Client: The target is a halobacterial output domain-containing protein from Natrialbaceae.

Target sequence: MCSNHQTRIEPSEEPSHAIITTVAALANVPADELPPLYDSVDPDALDALFRSSSDRSDLQLSFSYFEHDVTVHREGEIVVTAVNRDASVTCMQSTDER

Starting minibinder: SETETYRLDEDTILRMRTERLSDDRYNVELTFTDPNNRTTLRMTVTAKELRMIHEYAPIITDAVDIVTAALLAQQ

Co-folded model of the target and the binder:
């Protein structure tokens, strides 16, 4: 079972802010305790990219931020997956019995 | 499709994969990899935008910055 979280960016919200808020909520920490988003992606360029591509439904950006895999789609959808290192029953594992 | 690789510094590689869809539409996938991070950007661009991405790739060290600059230059 994989834990992930899917949310939509509000029309008045920058993608960079939505990413930080979503990861903080999933990690259950205050946003100001997270590492700078800039260490993973340029937040100003990210926000400008999505603003300048408003007619592109095919835009997809994926990166890692604070132990989470983040995928952002043009349609305002953010998918965040916590990277789970407990090896027993994650969907990122397959068994050798086949 | 076409793959180009740029070494931006000793630990950082930009890989750009391009697939032509039609006369003026290309799928591009930019993968920016360092030892701790992997950033992938996928989108469809025009031939003019692709040309700008190629011009910026050797001089800009961030995949999102490359594409953002290319789109803004077209506007």

Consultant: All structures and binding effects here are computed rather than measured, and may be mistaken.

Client: The first round is E49R with D65E. Binder E49 forms a salt bridge with target R56, and binder D65 lies against target D42. Do these edits push predicted affinity up or down?

Consultant: Down. R49 sets a positive charge beside target R56, while E65 stays near the like-charged D42. Turning an attraction into a repulsion is the likely cost. The starting design remains the incumbent.

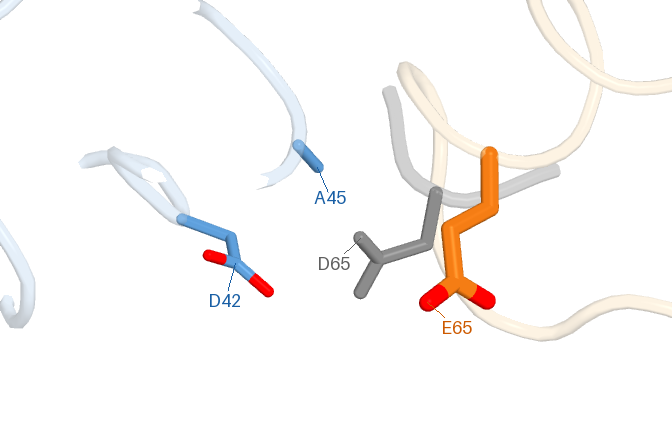
D65E near target D42 and A45, with the old side chain gray, the new one orange and target residues blue. The close-ups each come from a single predicted structure, whose polar contacts are dashed; the text counts only contacts that most of the models share.

Client: Does pairing D65E with M43Q hurt? M43, on the binder's fourth strand, rests against target R56 and L59.

Consultant: No, predicted binding is essentially unchanged. Q43 keeps the contact with target L59, and E65 only grazes A45. Neither edit is kept, but the tolerance of D65E here points toward E49R as the earlier problem.

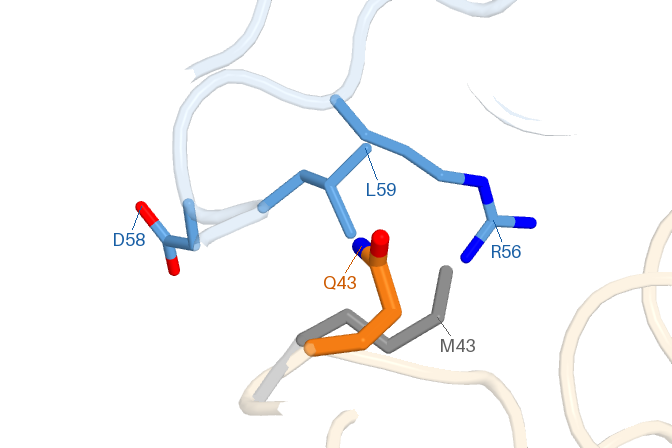
M43Q with target R56, D58 and L59.

Client: Is predicted binding diminished by T39K and V64I? Strand residue T39 touches target F63, and V64, in the binder's second helix, meets target V41, A45, L49 and L61.

Consultant: No, it is predicted to be about the same. K39 adds target V41, while I64 retains only A45 and L49. Gains and losses may cancel, and the incumbent stays.

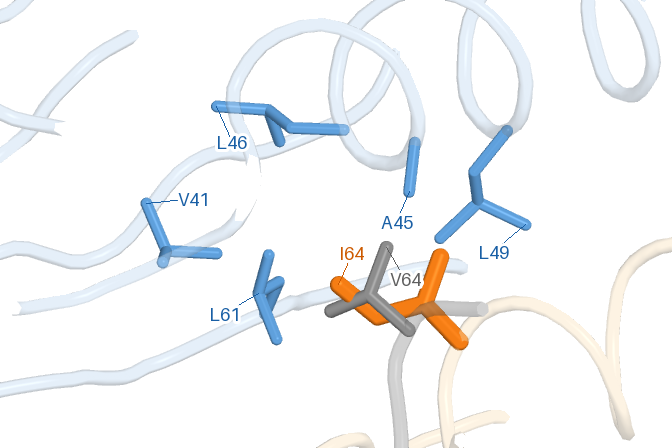
V64I with target V41, A45, L49 and L61.

Client: With R38N, R42H and T44H, is it predicted to bind better? On the fourth strand, R38 brushes target S62 to S64, R42 pairs backbones with target Q60, and T44 hydrogen-bonds to target R56 and D58.

Consultant: No, it is predicted to bind worse. The hydrogen bonds survive and H44 also leans on target D58, so the contacts don't explain the decline.

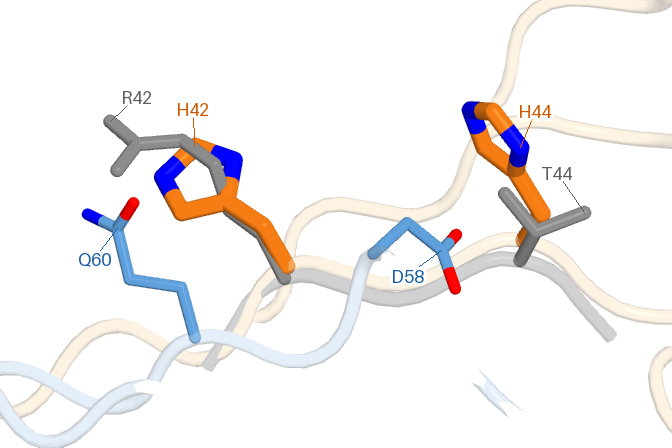
T44H and R42H with target D58 and Q60.

Client: Is modelled binding enhanced by L41H with E49N? Binder L41 nestles against target L49, L59 and L61, and E49 bridges to target R56.

Consultant: No, it is greatly diminished in the prediction, which finds no reliable placement for the binder. Putting a polar ring among leucines and removing the salt bridge could each contribute.

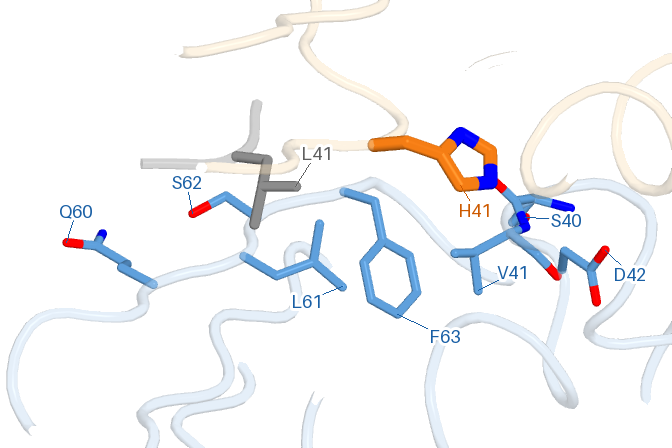
L41H laid onto the earlier design's pose, near target V41, L61 and F63.

Client: Up, down or flat after T5V, A63P, V64R and V67L? T5 and A63 have no lasting target contact, V64 sits on the hydrophobic patch around target V41 and L61, and V67 skims target L49.

Consultant: Up, as modelled, and this becomes the incumbent. The binder shifts: R64 lies along target Y38 and V41 and hydrogen-bonds to the Y38 backbone, while L67 reaches A45, L46 and L61. V5 and P63 make no steady contact. Plausibly the longer leucine takes over the patch while arginine anchors its rim, though no edit is isolated.

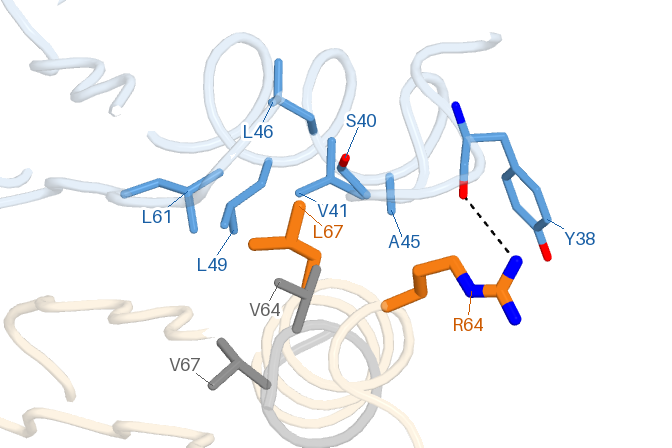
V64R and V67L, with the old binder laid onto the new pose, near target Y38, V41, L46 and L61.

Client: Which way do L41A and L67M move computed affinity? Both binder leucines touch target L61; L41 also meets target L49, and L67 meets A45 and L46.

Consultant: Sharply down, by prediction. M67 keeps those contacts and adds target V41, but A41 hardly reaches L61, and binder R64 loses its hydrogen bond. Alanine probably leaves a hollow in the hydrophobic core.

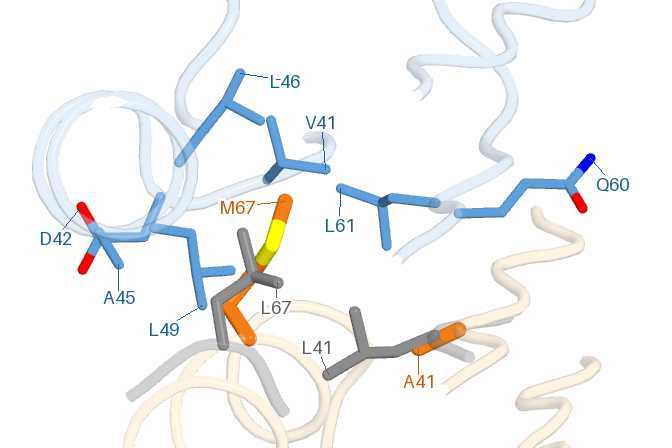
L67M and L41A with target V41, L46, L49 and L61.

Client: Do Y6W and T68R hurt? Y6, on the first strand, has no steady target contact, and helix residue T68 grazes target D42 and A45.

Consultant: No, they are predicted to help, and both carry forward. R68 forms a salt bridge with target D42, while W6 stays out of the interface. A long, positive side chain reaching that acid is the likelier explanation.

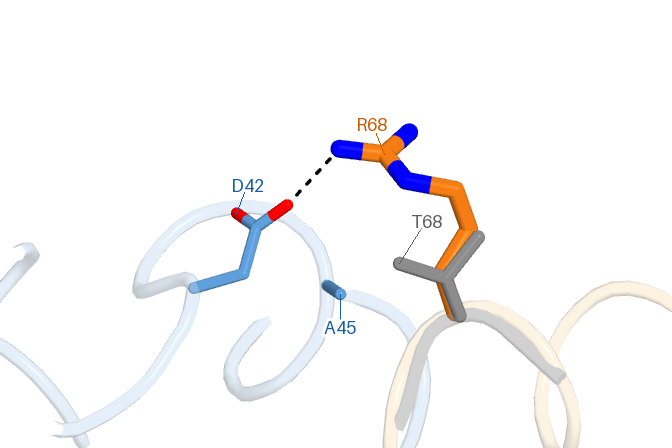
T68R with target D42 and A45.

Client: Is expected binding diminished by L8P, I13T and D62S? Binder L8 and D62 are in loops, I13 is on the second strand, and none holds a target contact.

Consultant: No, predicted binding is enhanced, giving a new incumbent. The new residues make no steady contact either, but binder P63 now touches target S40, and R68 settles against D42 and hydrogen-bonds to Y38. Any benefit seems indirect, perhaps through how the helix sits.

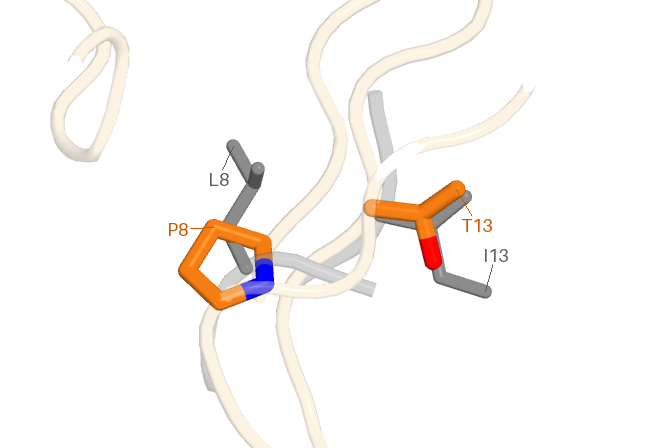
L8P and I13T, with no target residue close enough to draw.

Client: Do L41Y and E49M improve modelled binding? L41 now touches target L61, and E49 still pairs with target R56.

Consultant: No, predicted binding is far worse. Y41 reaches target S40, V41, L61 and F63, and M49 trades the salt bridge for contact with L59. The strand slips, with binder R42 pairing with target S62 instead of Q60. Tyrosine may be too bulky for the original alignment.

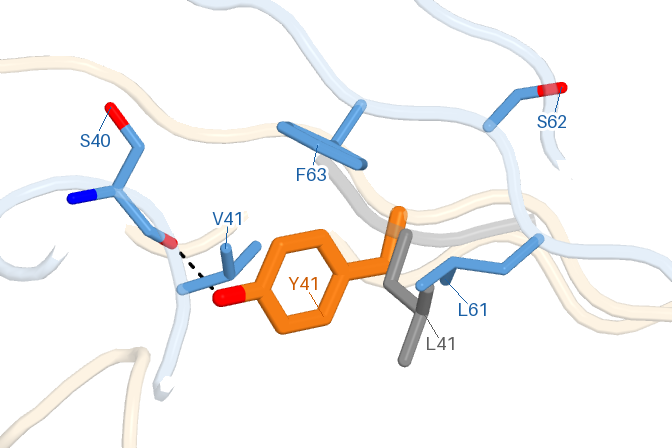
L41Y, with the old binder laid onto the new pose, near target S40, V41, L61 and F63.

Client: Is computed binding enhanced by R38T, R42S, R64W and L67N? R38 brushes the target's strand, R42 pairs with target Q60, R64 contacts target Y38 and D42, and L67 meets target L46 and L61.

Consultant: No, the prediction is greatly diminished binding. S42 keeps the backbone pairing and W64 still engages target Y38, but N67 loses L46, and binder R68 loses its bond to Y38. A polar amide on the hydrophobic patch and less positive charge near target D42 are both suspects.

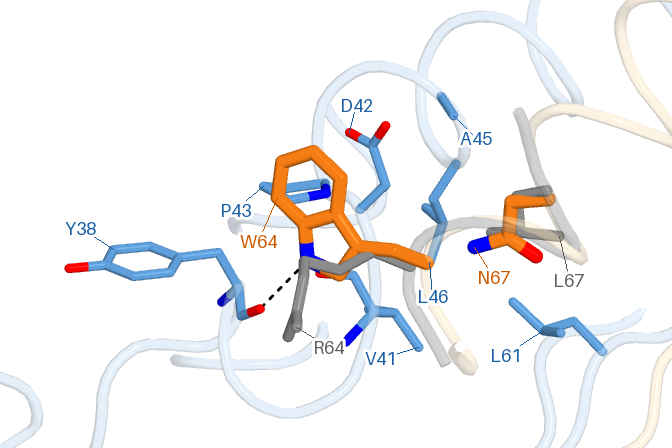
R64W and L67N with target Y38, D42, L46 and L61.

Client: Up, down or flat for E49F, R64A, L71M and Q74M? E49 holds target R56 and R64 holds target Y38. Further along the second helix, L71 covers target A48 and L49, and Q74 hydrogen-bonds to target S53.

Consultant: Far down, as computed. F49 finds no stable partner, A64 loses target Y38, and M74 exchanges its hydrogen bond for contact with L49 and R56. M71 preserves the leucine's contacts, so the lost polar anchors probably matter more.

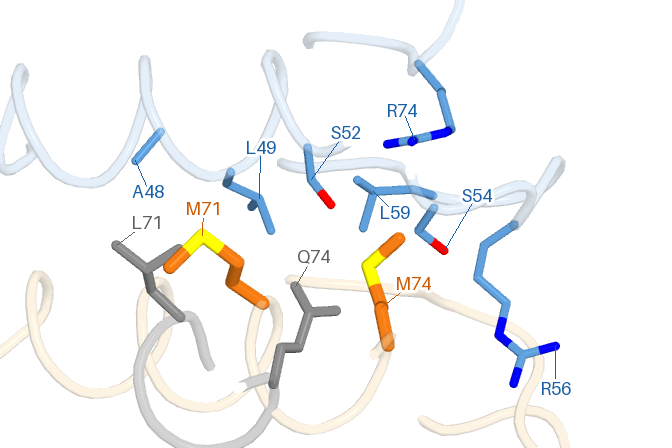
L71M and Q74M with target A48, L49, S52 and R56.

Client: Do T33V and T39V raise or lower predicted affinity? T33, on the third strand, has no regular target partner, and T39 touches target F63.

Consultant: Neither, the prediction suggests, so the incumbent stands. V33 makes no steady contact, and V39 keeps target F63 and adds V41. Valine resembles threonine in shape, and the hydroxyl seems dispensable here.

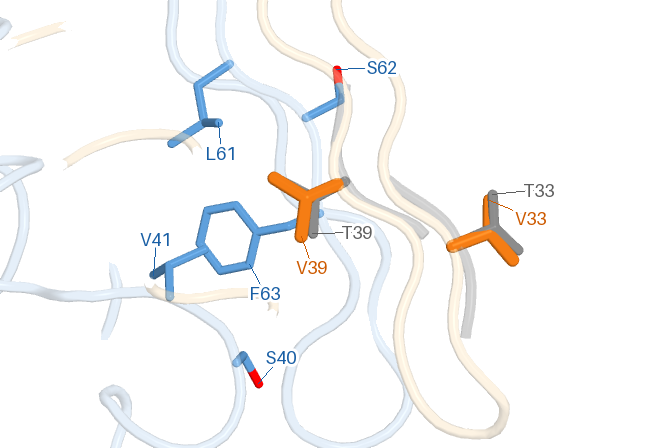
T39V and T33V with target V41 and F63.

Client: Do M43R, E49V and R68Q hurt? M43 skims target D58 and L59, while E49 and R68 form salt bridges with target R56 and D42, respectively.

Consultant: Yes, predicted binding suffers badly. R43 hydrogen-bonds to target S57 and touches L59, but V49 has no steady partner and Q68 only brushes D42 and A45. The new contacts apparently cannot repay the lost salt bridges.

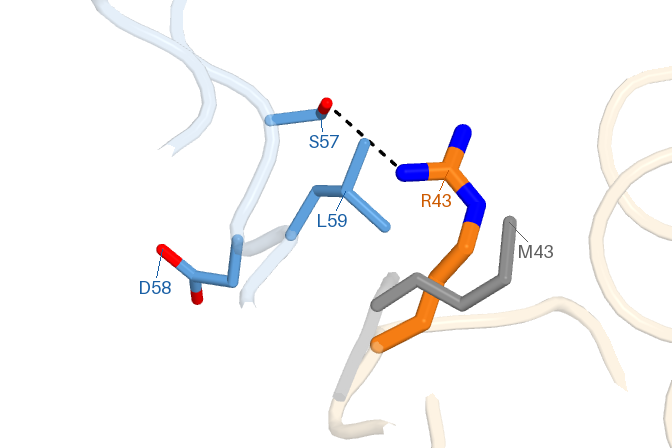
M43R with target S57, D58 and L59.

Client: Is modelled binding diminished by R42E, R64K, L67I and R68Q? R42 pairs with target Q60, both helix arginines engage target Y38 and D42, and L67 meets target L46 and L61.

Consultant: Yes, heavily in the prediction. E42 and K64 keep the hydrogen bonds, and I67 touches more of the patch, but Q68 again lacks the bridge to target D42. That loss is a plausible cause, although the other edits may share it.

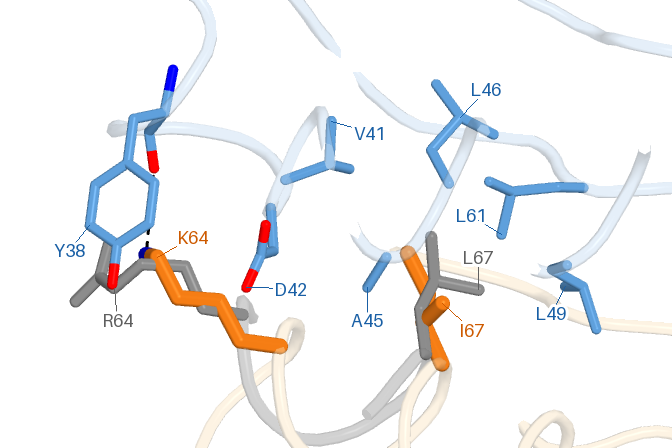
L67I and R64K with target Y38, D42, L46 and L61.

Client: With F32W, T39V and T40I, is it expected to bind better? F32 has no lasting target contact, T39 touches target F63, and binder T40 pairs backbones with target S62.

Consultant: No, it is predicted to bind much worse. The strand slides two residues: V39 and I40 bond to target S64, and binder R42 to S62. W32 makes no steady contact. Since T39V was tolerated earlier, T40I or F32W more likely drives the slip.

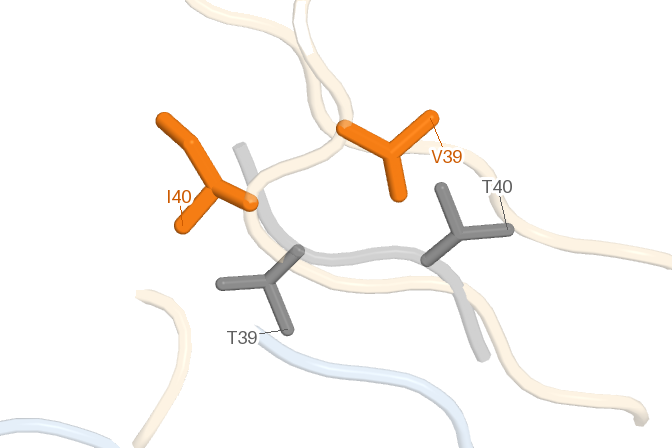
T40I and T39V, with the old binder laid onto the new pose and no target residue close enough to draw.

Client: Is predicted binding enhanced by R38Y, T40V, E49Y and Q74S? R38 grazes the target's strand, while T40, E49 and Q74 bond to target S62, R56 and S53, respectively.

Consultant: No, modelled binding is greatly diminished. V40 pairs with target S64 in the same slipped alignment, Y49 loses the salt bridge, and Y38 and S74 of the binder make only glancing contacts. Both hydrophobic replacements of binder T40 accompany a slip, hinting that threonine helps set the alignment.

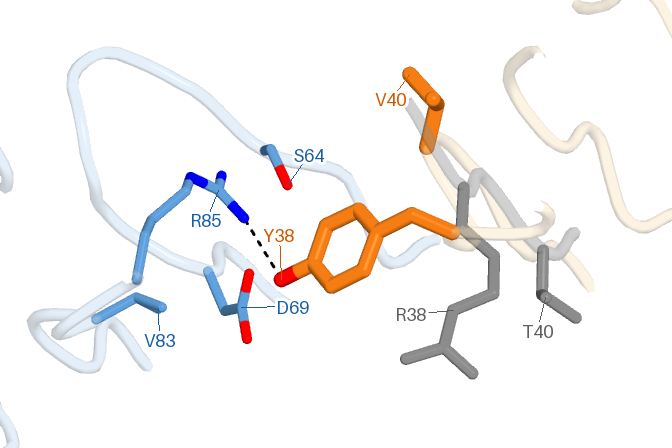
T40V and R38Y, with the old binder laid onto the new pose, near target S64 and D69.

Client: Up, down or flat after R42H, E49D, A70G and L71Y? R42 pairs with target Q60, E49 bridges to target R56, A70 skims target L49, and L71 covers target A48 and L49.

Consultant: Down, by prediction. H42 keeps its pairing and G70 still skims target L49, but Y71 moves from L49 toward S52, and D49 loses R56. Aspartate may be too short despite its matching charge, and glycine may loosen the helix.

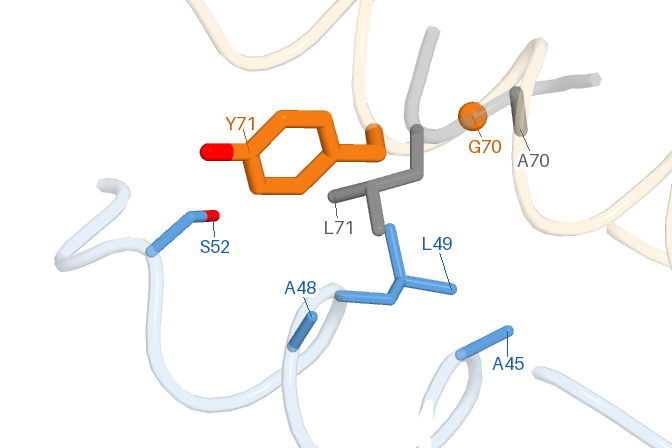
L71Y and A70G with target A48, L49 and S52.

Client: Which design is best overall?

Consultant: The incumbent from round nine, carrying T5V, Y6W, L8P, I13T, D62S, A63P, V64R, V67L and T68R. It is predicted to bind far better than the start, with a confidently modelled interface.

Final sequence: SETEVWRPDEDTTLRMRTERLSDDRYNVELTFTDPNNRTTLRMTVTAKELRMIHEYAPIITSPRDILRAALLAQQ

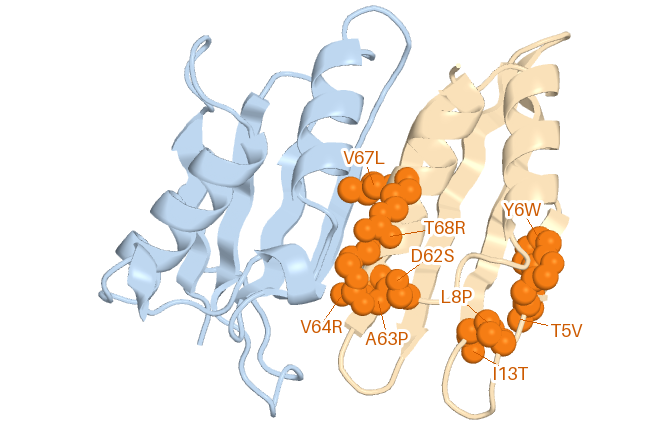
The final complex, with the target pale blue, the binder pale orange and side chains that differ from the start as orange spheres.

Client: What does this target want from a binder?

Consultant: The predictions favor a strand paired with the target's own, binder T40 opposite target S62 and binder R42 opposite Q60. Beside it, they favor leucines at binder 41, 67 and 71, covering target L46, A48, L49 and L61. Around that core they favor long polar side chains: binder E49 for target R56, R64 and R68 for target Y38 and D42, and Q74 for target S53. Binder 39 seems flexible in what it accepts.

They disfavor shrinking, enlarging or adding polarity at binder 41, making 40 hydrophobic, and giving up either salt bridge. Every variant replacing binder E49 fares worse, though always alongside other edits, so these assignments remain inferences. Extra contacts alone bring no predicted gain when the strand slips or a charge pair disappears.